# Antibody swaps against a probable branched-chain-amino-acid aminotransferase

The target was a probable branched-chain-amino-acid aminotransferase from a Rhodospirillaceae bacterium.

Target sequence: MSTARYSMLSQVDDWSSGAAWVDGKFVPAGLAAVSVFDWGFTRSDVTYDVVHVWRGQFFRLADHISRFRRSVAGLRMELRLSDIELSEILHGCVRRSGLRDAYVAMILTRGEPNPKWPKRLPSAFKGSNKLVC

Starting antibody Fv, numbered sequentially along each chain: VH: DVQLQESGPSLVKPSQTLSLTCSVTGDSDSILLSSWIRKFPGNRLEYMGYVFYDGTTYYNPSLKSRISITRDTSKNQYYLDLNSVTTEDTATYYCANGSFKYWGQGTLVTVSA VL: DIVLTQSPATLSVTPGNSVSLSCRASQSIDFYLHWYQQKSHESPRLLIKYADTLESGIPSRFRGRGRGTRFRLSINSVETEDFGMYFCQQAYSNNLTFGGGTKLEIK

Computed backbone of the complex, before any changes:
């Protein structure tokens, strides 16, 4: 095998095991990460909804988005994306992965606390909620 | 580094079908839906609908009986068909992405006998 | 349909002065409101998303605020390139609607 062929293949991101959207970017699923200091990890302050993709089509995507929004409101978090933008992100994950049978999660965490927040108020959160798809 | 451009006829006769194409160039993987918006004389904007990469659509209820939005993913093209047009359909037609960050230049379509 | 009412319809201003444009929704749309600028012979340009978030590349003299049914776009120290049409648009529902626009013109 020539070194050139191996080099070209090793430079291509592997999306075939899935795709994610984190911090405003699409990434291969293996590179998707959240901070261990995120309250979704440290305090389980997180909600999600999962939608099935079959033959390249989402099953009841609008119902799942609606349920996700109710869960987000129940935790008093804010999702600063319209339904159209959220749907575009979810479709982007599916397209980049090439998968036609998959489950796609919408995940909103409380996020990381603002590091400048007074430490004597550790139970109060001030910061931005974090969407992971 | 994405470009959208509308193309199609600038003049359409009443009762015919208005057909436009939105062509996506550059980083086309970042465009996962095409929205169509039109601007009437007098500066009124109307959202017409969208199609996602997988073919899922939404149409403005006021147009639902006359509109079809489709795509050809192999060509990175999105299509608007508006049936049974009248002079009230005279407008500048735009395509845009889902976040409305990227817009085409717009194409004026006049409906006249 | 969610109706967006913009006022005033026309606003005349001398460059260097500041202005504020109003958009009122017929029902609560929380923060799901965007602002656009459109100059003659150009496509709309997104300025502000979600009531108050400035788009990348938009000058900091633009500021949005509001929540619920009442929203404002402020332009501090208007520059000559700021003249044109300004539209608000709600993204609360999939049936997106636009306001009627405010024309910002030189006094």
């Amino acid at each position: 095998m020539s070194t050139a062929r191996y080099s070209m293949l090793s430079q291509v991101d592997d999306w075939s095991s899935g795709a994610a959207w984190v911090d405003g970017k699409f990434v291969p699923a293996g590179l998707a990460a959240v901070s261990v200091f995120d309250w979704g990890f440290t305090r389980s302050d997180v909600t999600y909804d999962v939608v099935h993709v079959w033959r390249g089509q989402f099953f009841r995507l609008a119902d799942h988005i609606s349920r996700f929004r109710r869960s987000v409101a129940g935790l008093r978090m804010e999702l600063r994306l319209s339904d159209i933008e959220l749907s575009e992100i979810l479709h982007g994950c599916v397209r980049r992965s090439g998968l036609r049978d998959a489950y796609v999660a919408m995940i909103l965490t409380r996020g990381e606390p603002n590091p400048k927040w007074p430490k004597r108020l550790p139970s109060a959160f001030k910061g931005s909620n974090k969407l992971v798809c | 580094d994405v470009q959208l451009q509308e193309s199609g006829p600038s003049l359409v006769k009443p009762s015919q079908t208005l057909s436009l194409t939105c062509s996506v160039t550059g980083d086309s993987d970042s465009i996962l839906l095409s929205s169509w918006i039109r601007k009437f004389p007098g500066n009124r904007l109307e959202y017409m609908g969208y199609v996602f990469y997988d073919g899922t659509t939404y149409y403005n209820p006021s147009l639902k009986s006359r509109i079809s939005i489709t795509r050809d993913t192999s060509k990175n093209q999105y299509y608007l068909d508006l049936n049974s047009v009248t002079t009230e359909d005279t407008a500048t037609y735009y395509c845009a992405n889902g976040s409305f960050k990227y817009w085409g230049q717009g194409t004026l379509v006049t409906v006249s006998a | 349909d969610i109706v967006l009412t913009q006022s005033p319809a026309t606003l005349s201003v001398t460059p260097g002065n500041s202005v504020s444009l109003s958009c009122r929704a017929s029902q609560s749309i929380d923060f799901y409101l965007h602002w656009y600028q459109q100059k003659s012979h150009e496509s709309p340009r997104l300025l502000i998303k979600y009531a108050d978030t400035l788009e990348s590349g938009i000058p900091s003299r633009f500021r949005g605020r509001g929540r619920g049914t009442r929203f404002r776009l402020s332009i501090n120290s208007v520059e000559t390139e700021d003249f044109g049409m300004y539209f608000c648009q709600q993204a609360y529902s999939n049936n997106l609607t636009f306001g009627g626009g405010t024309k910002l013109e030189i006094k």

All structures and binding outcomes here were computed, not measured.

## Light-chain T53V and A91S

Together, light-chain T53V and A91S weakened predicted binding. T53, in CDR-L2, had hydrogen-bonded to target R80, whereas valine, similar in shape but lacking a hydroxyl, only grazed it. Position 91, in CDR-L3, brushed target S82 before and after. The salt bridge from light-chain K49 to target E85 also disappeared. Lost polar contacts plausibly explained the decline, and the parent sequence stayed.

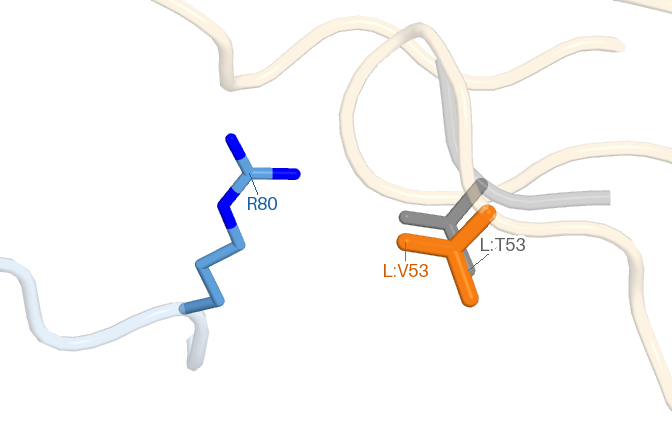
Light-chain T53V is shown beside target R80, with the old side chain gray, the new one orange and the target blue. Each close-up shows one of several predicted models, with close polar atoms joined by dashes; the text follows the consensus of the predictions, so the two can differ.

## Light-chain Y50D and N94I

Built from the same parent sequence, the light-chain Y50D and N94I variant was the weaker binder in the model and was dropped. Y50, in CDR-L2, had lain against target R80 and L81 and hydrogen-bonded to R80, E85 and the S82 backbone. The shorter aspartate kept only the R80 contacts. In CDR-L3, I94 lost the asparagine's faint touch on target D83 and I84. Removing the ring seemed the likelier cost, though neither swap was tested alone.

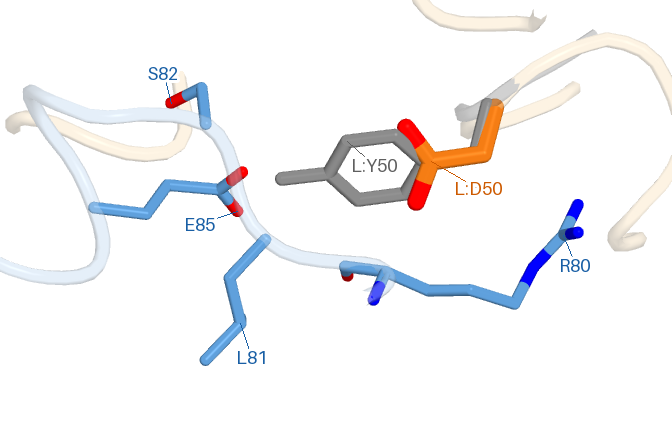
Light-chain Y50D is shown with target R80, L81, S82 and E85.

## Heavy-chain Y50D and light-chain Y32D

The variant with heavy-chain Y50D and light-chain Y32D appeared, by prediction, to bind far less strongly and was discarded. Heavy-chain Y50, in CDR-H2, had rested on target I84. Light-chain Y32, in CDR-L1, had hydrogen-bonded to target R69 and the L79 backbone. The variant could not be placed reliably, so its contacts were unknown. Short, charged aspartates probably suited at least one of these tyrosine sites poorly.

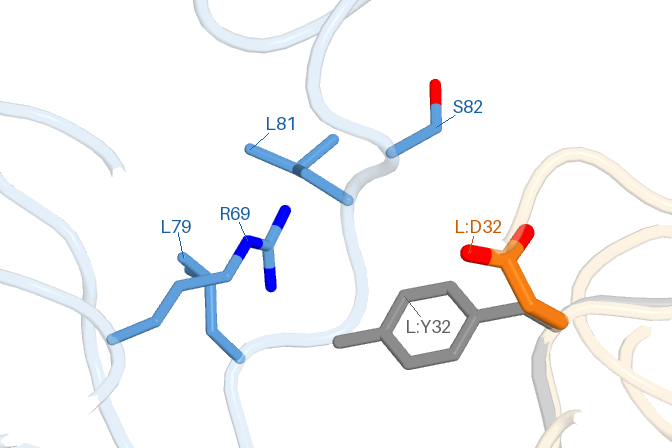
Light-chain Y32D is shown near target R69, L79, L81 and S82, with the variant laid onto the earlier design's pose.

## Heavy-chain D29L

Set against the parent sequence, heavy-chain D29L had superior predicted binding and was carried forward. This CDR-H1 aspartate had formed a salt bridge with target R95. Leucine gave that up, packed against target R95 and R96, and preserved the backbone hydrogen bond to R96. Arginine has a hydrocarbon stem beneath its charged tip, and covering those stems may have been worth more than pairing charges.

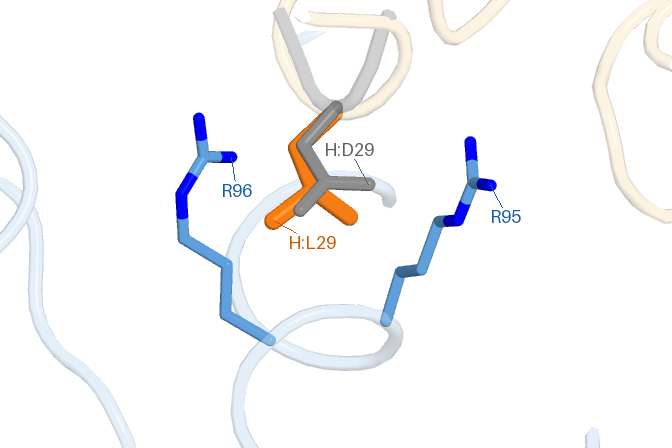
Heavy-chain D29L is shown with target R95 and R96.

## Heavy-chain F52M

Heavy-chain F52M improved modeled binding and joined the parent sequence. In CDR-H2, phenylalanine had pressed against target S87, E88 and H91, while methionine retained S87 and H91. Heavy-chain L32 and L33 gained backbone hydrogen bonds to target E88, and heavy-chain Y53 bonded to target R95, although heavy-chain S28 lost its bond there. The flexible methionine perhaps let neighboring residues settle around this target helix.

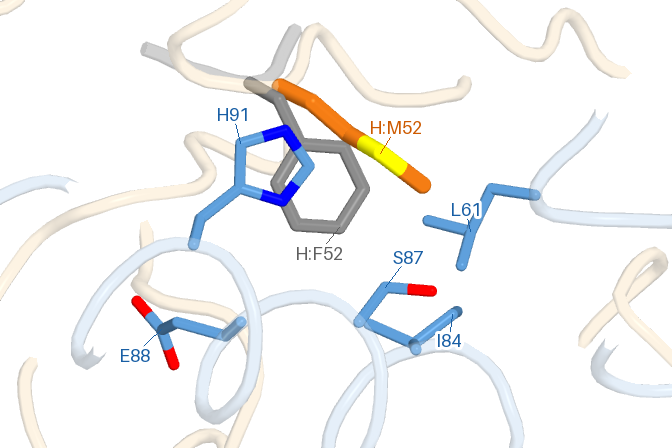
Heavy-chain F52M is shown with target L61, I84, S87, E88 and H91.

## Heavy-chain S30Y and L32N

The heavy-chain S30Y and L32N variant was predicted to be the stronger binder and became the parent sequence. Within CDR-H1, position 30 skimmed target E88 and R96 as either residue. N32 stayed against target H91 and G92, kept the backbone bond to E88 and added packing there. Its amide also hydrogen-bonded to target R95, which leucine had only leaned on. Heavy-chain S28 and I31 gained bonds to R95 too. This polar network probably helped, but neither swap could be credited separately.

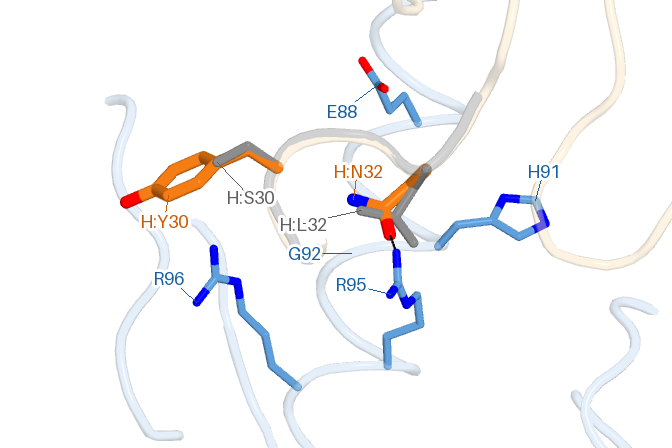
Heavy-chain L32N and S30Y are shown with target E88, H91, G92, R95 and R96.

## Light-chain S93T

The light-chain S93T variant seemed, in the model, to bind about as strongly as the parent sequence, which was retained. Neither residue made lasting target contact from this CDR-L3 position, so the extra methyl group had little to act on.

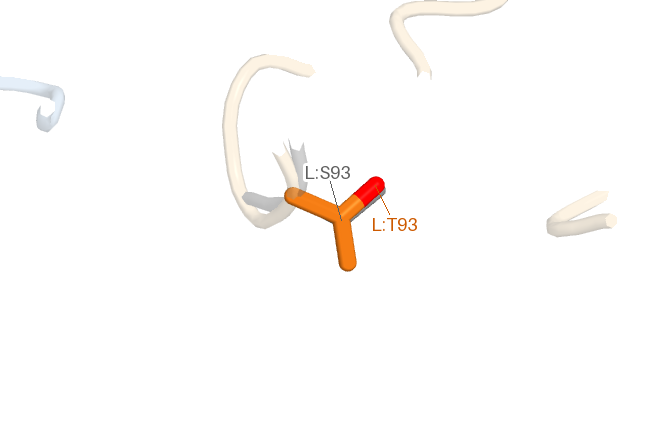
Light-chain S93T is shown, with no target residue close enough to draw.

## Light-chain A91S

Light-chain A91S alone gave predicted binding indistinguishable from the parent sequence and was not kept. Serine, like alanine, scarcely reached target S82. This pointed to T53V as the costly swap in the first variant, although the parent sequence had since changed.

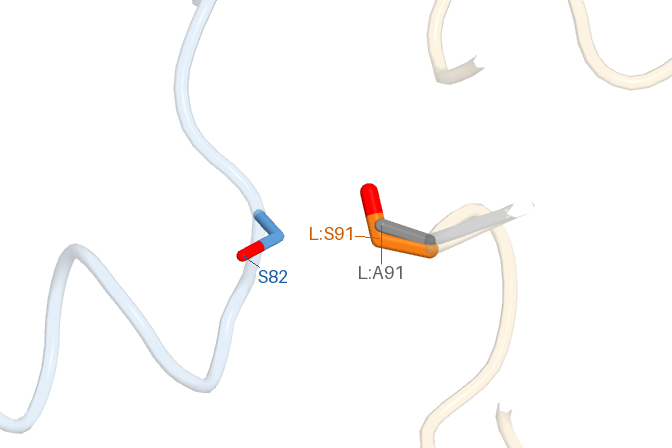
Light-chain A91S is shown beside target S82.

## Heavy-chain L29R and light-chain Y32L

Heavy-chain L29R with light-chain Y32L made predicted binding far worse and was rejected. Heavy-chain R29 touched target R95 but no longer R96, and brought positive charge toward both. Light-chain L32 kept the tyrosine's packing on target L81 but lost S82 and, lacking a hydroxyl, the bonds to R69 and L79. The pose shifted, and heavy-chain S28 and I31 let go of target R95. Either swap could have been responsible.

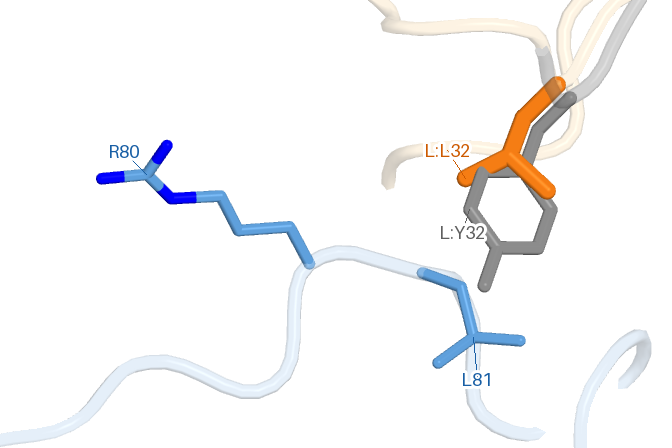
Light-chain Y32L is shown with target R80 and L81, with the old binder laid onto the new pose.

## Heavy-chain S28T

The heavy-chain S28T variant was computed to be neither stronger nor weaker, so the parent sequence stood. Threonine preserved this CDR-H1 serine's backbone and side-chain hydrogen bonding to target R95, suggesting that either small hydroxyl residue served.

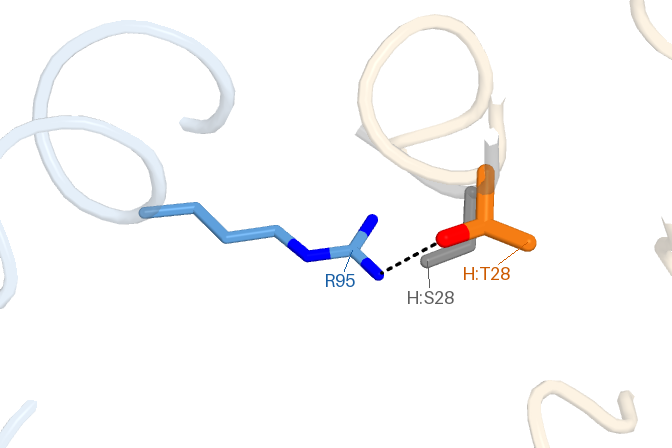
Heavy-chain S28T is shown beside target R95.

## Heavy-chain Y30W

Heavy-chain Y30W seemed to bind about as strongly in the prediction and was not adopted. Tyrosine had hardly touched target E88 and R96, while the larger tryptophan reached target F26. That new contact brought no evident benefit.

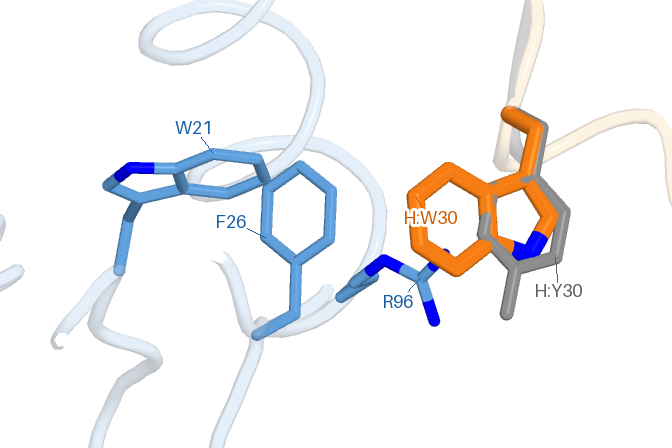
Heavy-chain Y30W is shown with target W21, F26 and R96.

## Heavy-chain D54Y and G98L

Compared with the parent sequence, heavy-chain D54Y with G98L had inferior modeled binding and was set aside. D54, in CDR-H2, had hydrogen-bonded to target Q57, H91 and the F58 backbone, whereas tyrosine merely packed on H91 and R95. In CDR-H3, L98 traded glycine's backbone bond to target E88 for packing. Both swaps replaced hydrogen bonding with bulk, a plausible cost that could not be divided between them.

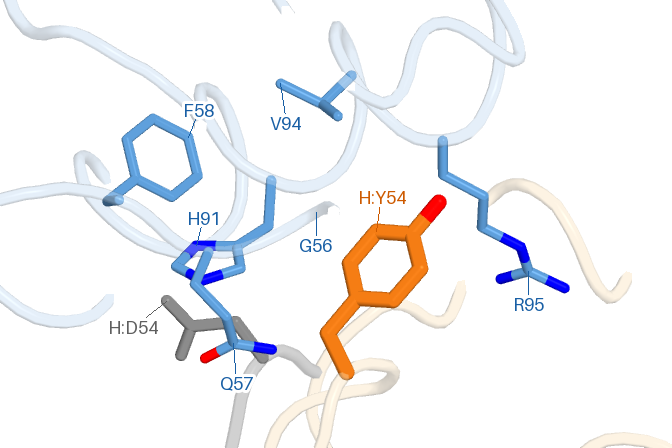
Heavy-chain D54Y is shown with target G56, Q57, F58, H91, V94 and R95.

## Heavy-chain S99W

Heavy-chain S99W made predicted binding far worse and was discarded. This CDR-H3 serine had sat against target E85, its backbone bonded to E88. Tryptophan kept those contacts and added packing on target E88 and I89, while heavy-chain Y53 lost touch with target H91. The contacts did not explain so large a decline, though crowding beside the glutamates was possible.

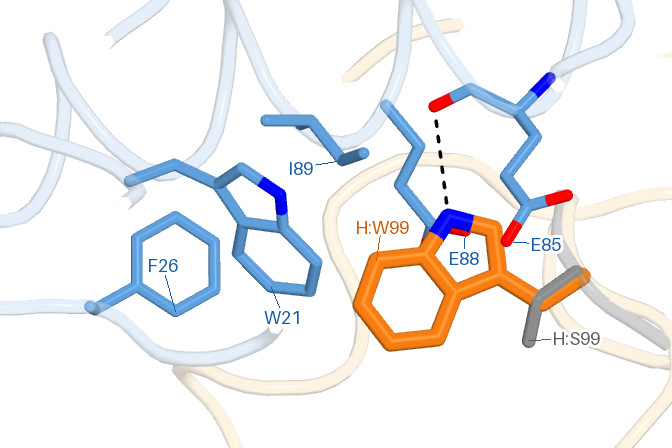
Heavy-chain S99W is shown with target W21, F26, E85, E88 and I89.

## Heavy-chain Y50R

The heavy-chain Y50R variant was neither stronger nor weaker by prediction, leaving the parent sequence unchanged. Arginine rested on target I84 as tyrosine had, probably through its long stem. A ring therefore seemed dispensable here, although the much shorter aspartate had never been tested alone.

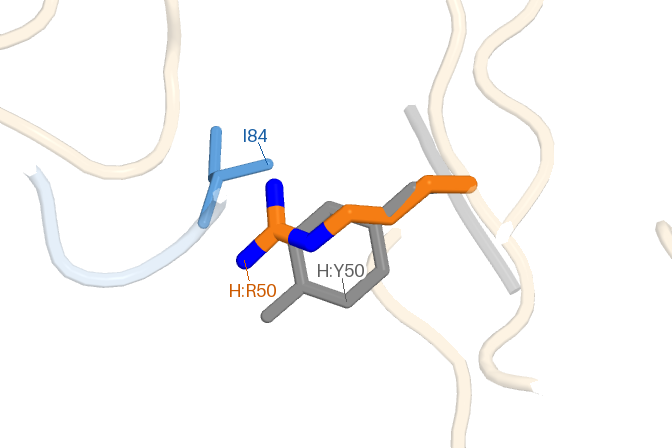
Heavy-chain Y50R is shown beside target I84.

## The final design

The best design carried heavy-chain D29L, S30Y, L32N and F52M. It had a confidently modeled interface and was predicted to bind far better than the starting antibody.

Final sequence: VH: DVQLQESGPSLVKPSQTLSLTCSVTGDSLYINLSSWIRKFPGNRLEYMGYVMYDGTTYYNPSLKSRISITRDTSKNQYYLDLNSVTTEDTATYYCANGSFKYWGQGTLVTVSA VL: DIVLTQSPATLSVTPGNSVSLSCRASQSIDFYLHWYQQKSHESPRLLIKYADTLESGIPSRFRGRGRGTRFRLSINSVETEDFGMYFCQQAYSNNLTFGGGTKLEIK

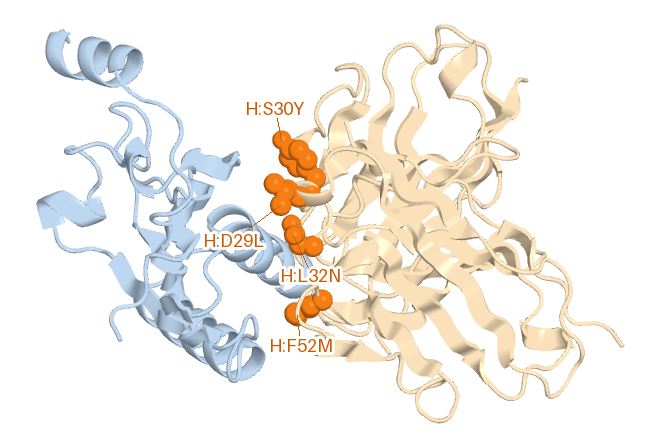
The final complex is shown with the target pale blue, the binder pale orange and the side chains that differ from the start as orange spheres.

## What the predictions favored

Along the target helix bearing E88, H91 and R95, the predictions favored hydrophobic leucine at heavy-chain 29, flexible methionine at 52 and a small hydroxyl residue at 28. The best design also had hydrogen-bonding N32 and D54 and small G98 and S99 in that chain. Tyrosine or arginine at heavy-chain 50 covered target I84.

Around the target's E78 to S82 loop, the predictions favored keeping light-chain Y32, Y50 and T53 with their hydroxyls, though that evidence came from paired swaps. Light-chain F31 packed on this loop, while light-chain K49, D52 and R67 formed salt bridges with target E85, R80 and E78, respectively; none was varied.

The predictions argued against tryptophan at heavy-chain 99 and, less directly, against bulk at heavy-chain 54 and 98, positive charge at heavy-chain 29, and aspartate in place of interface tyrosines. Conservative swaps at light-chain 91 and 93 offered no predicted gain.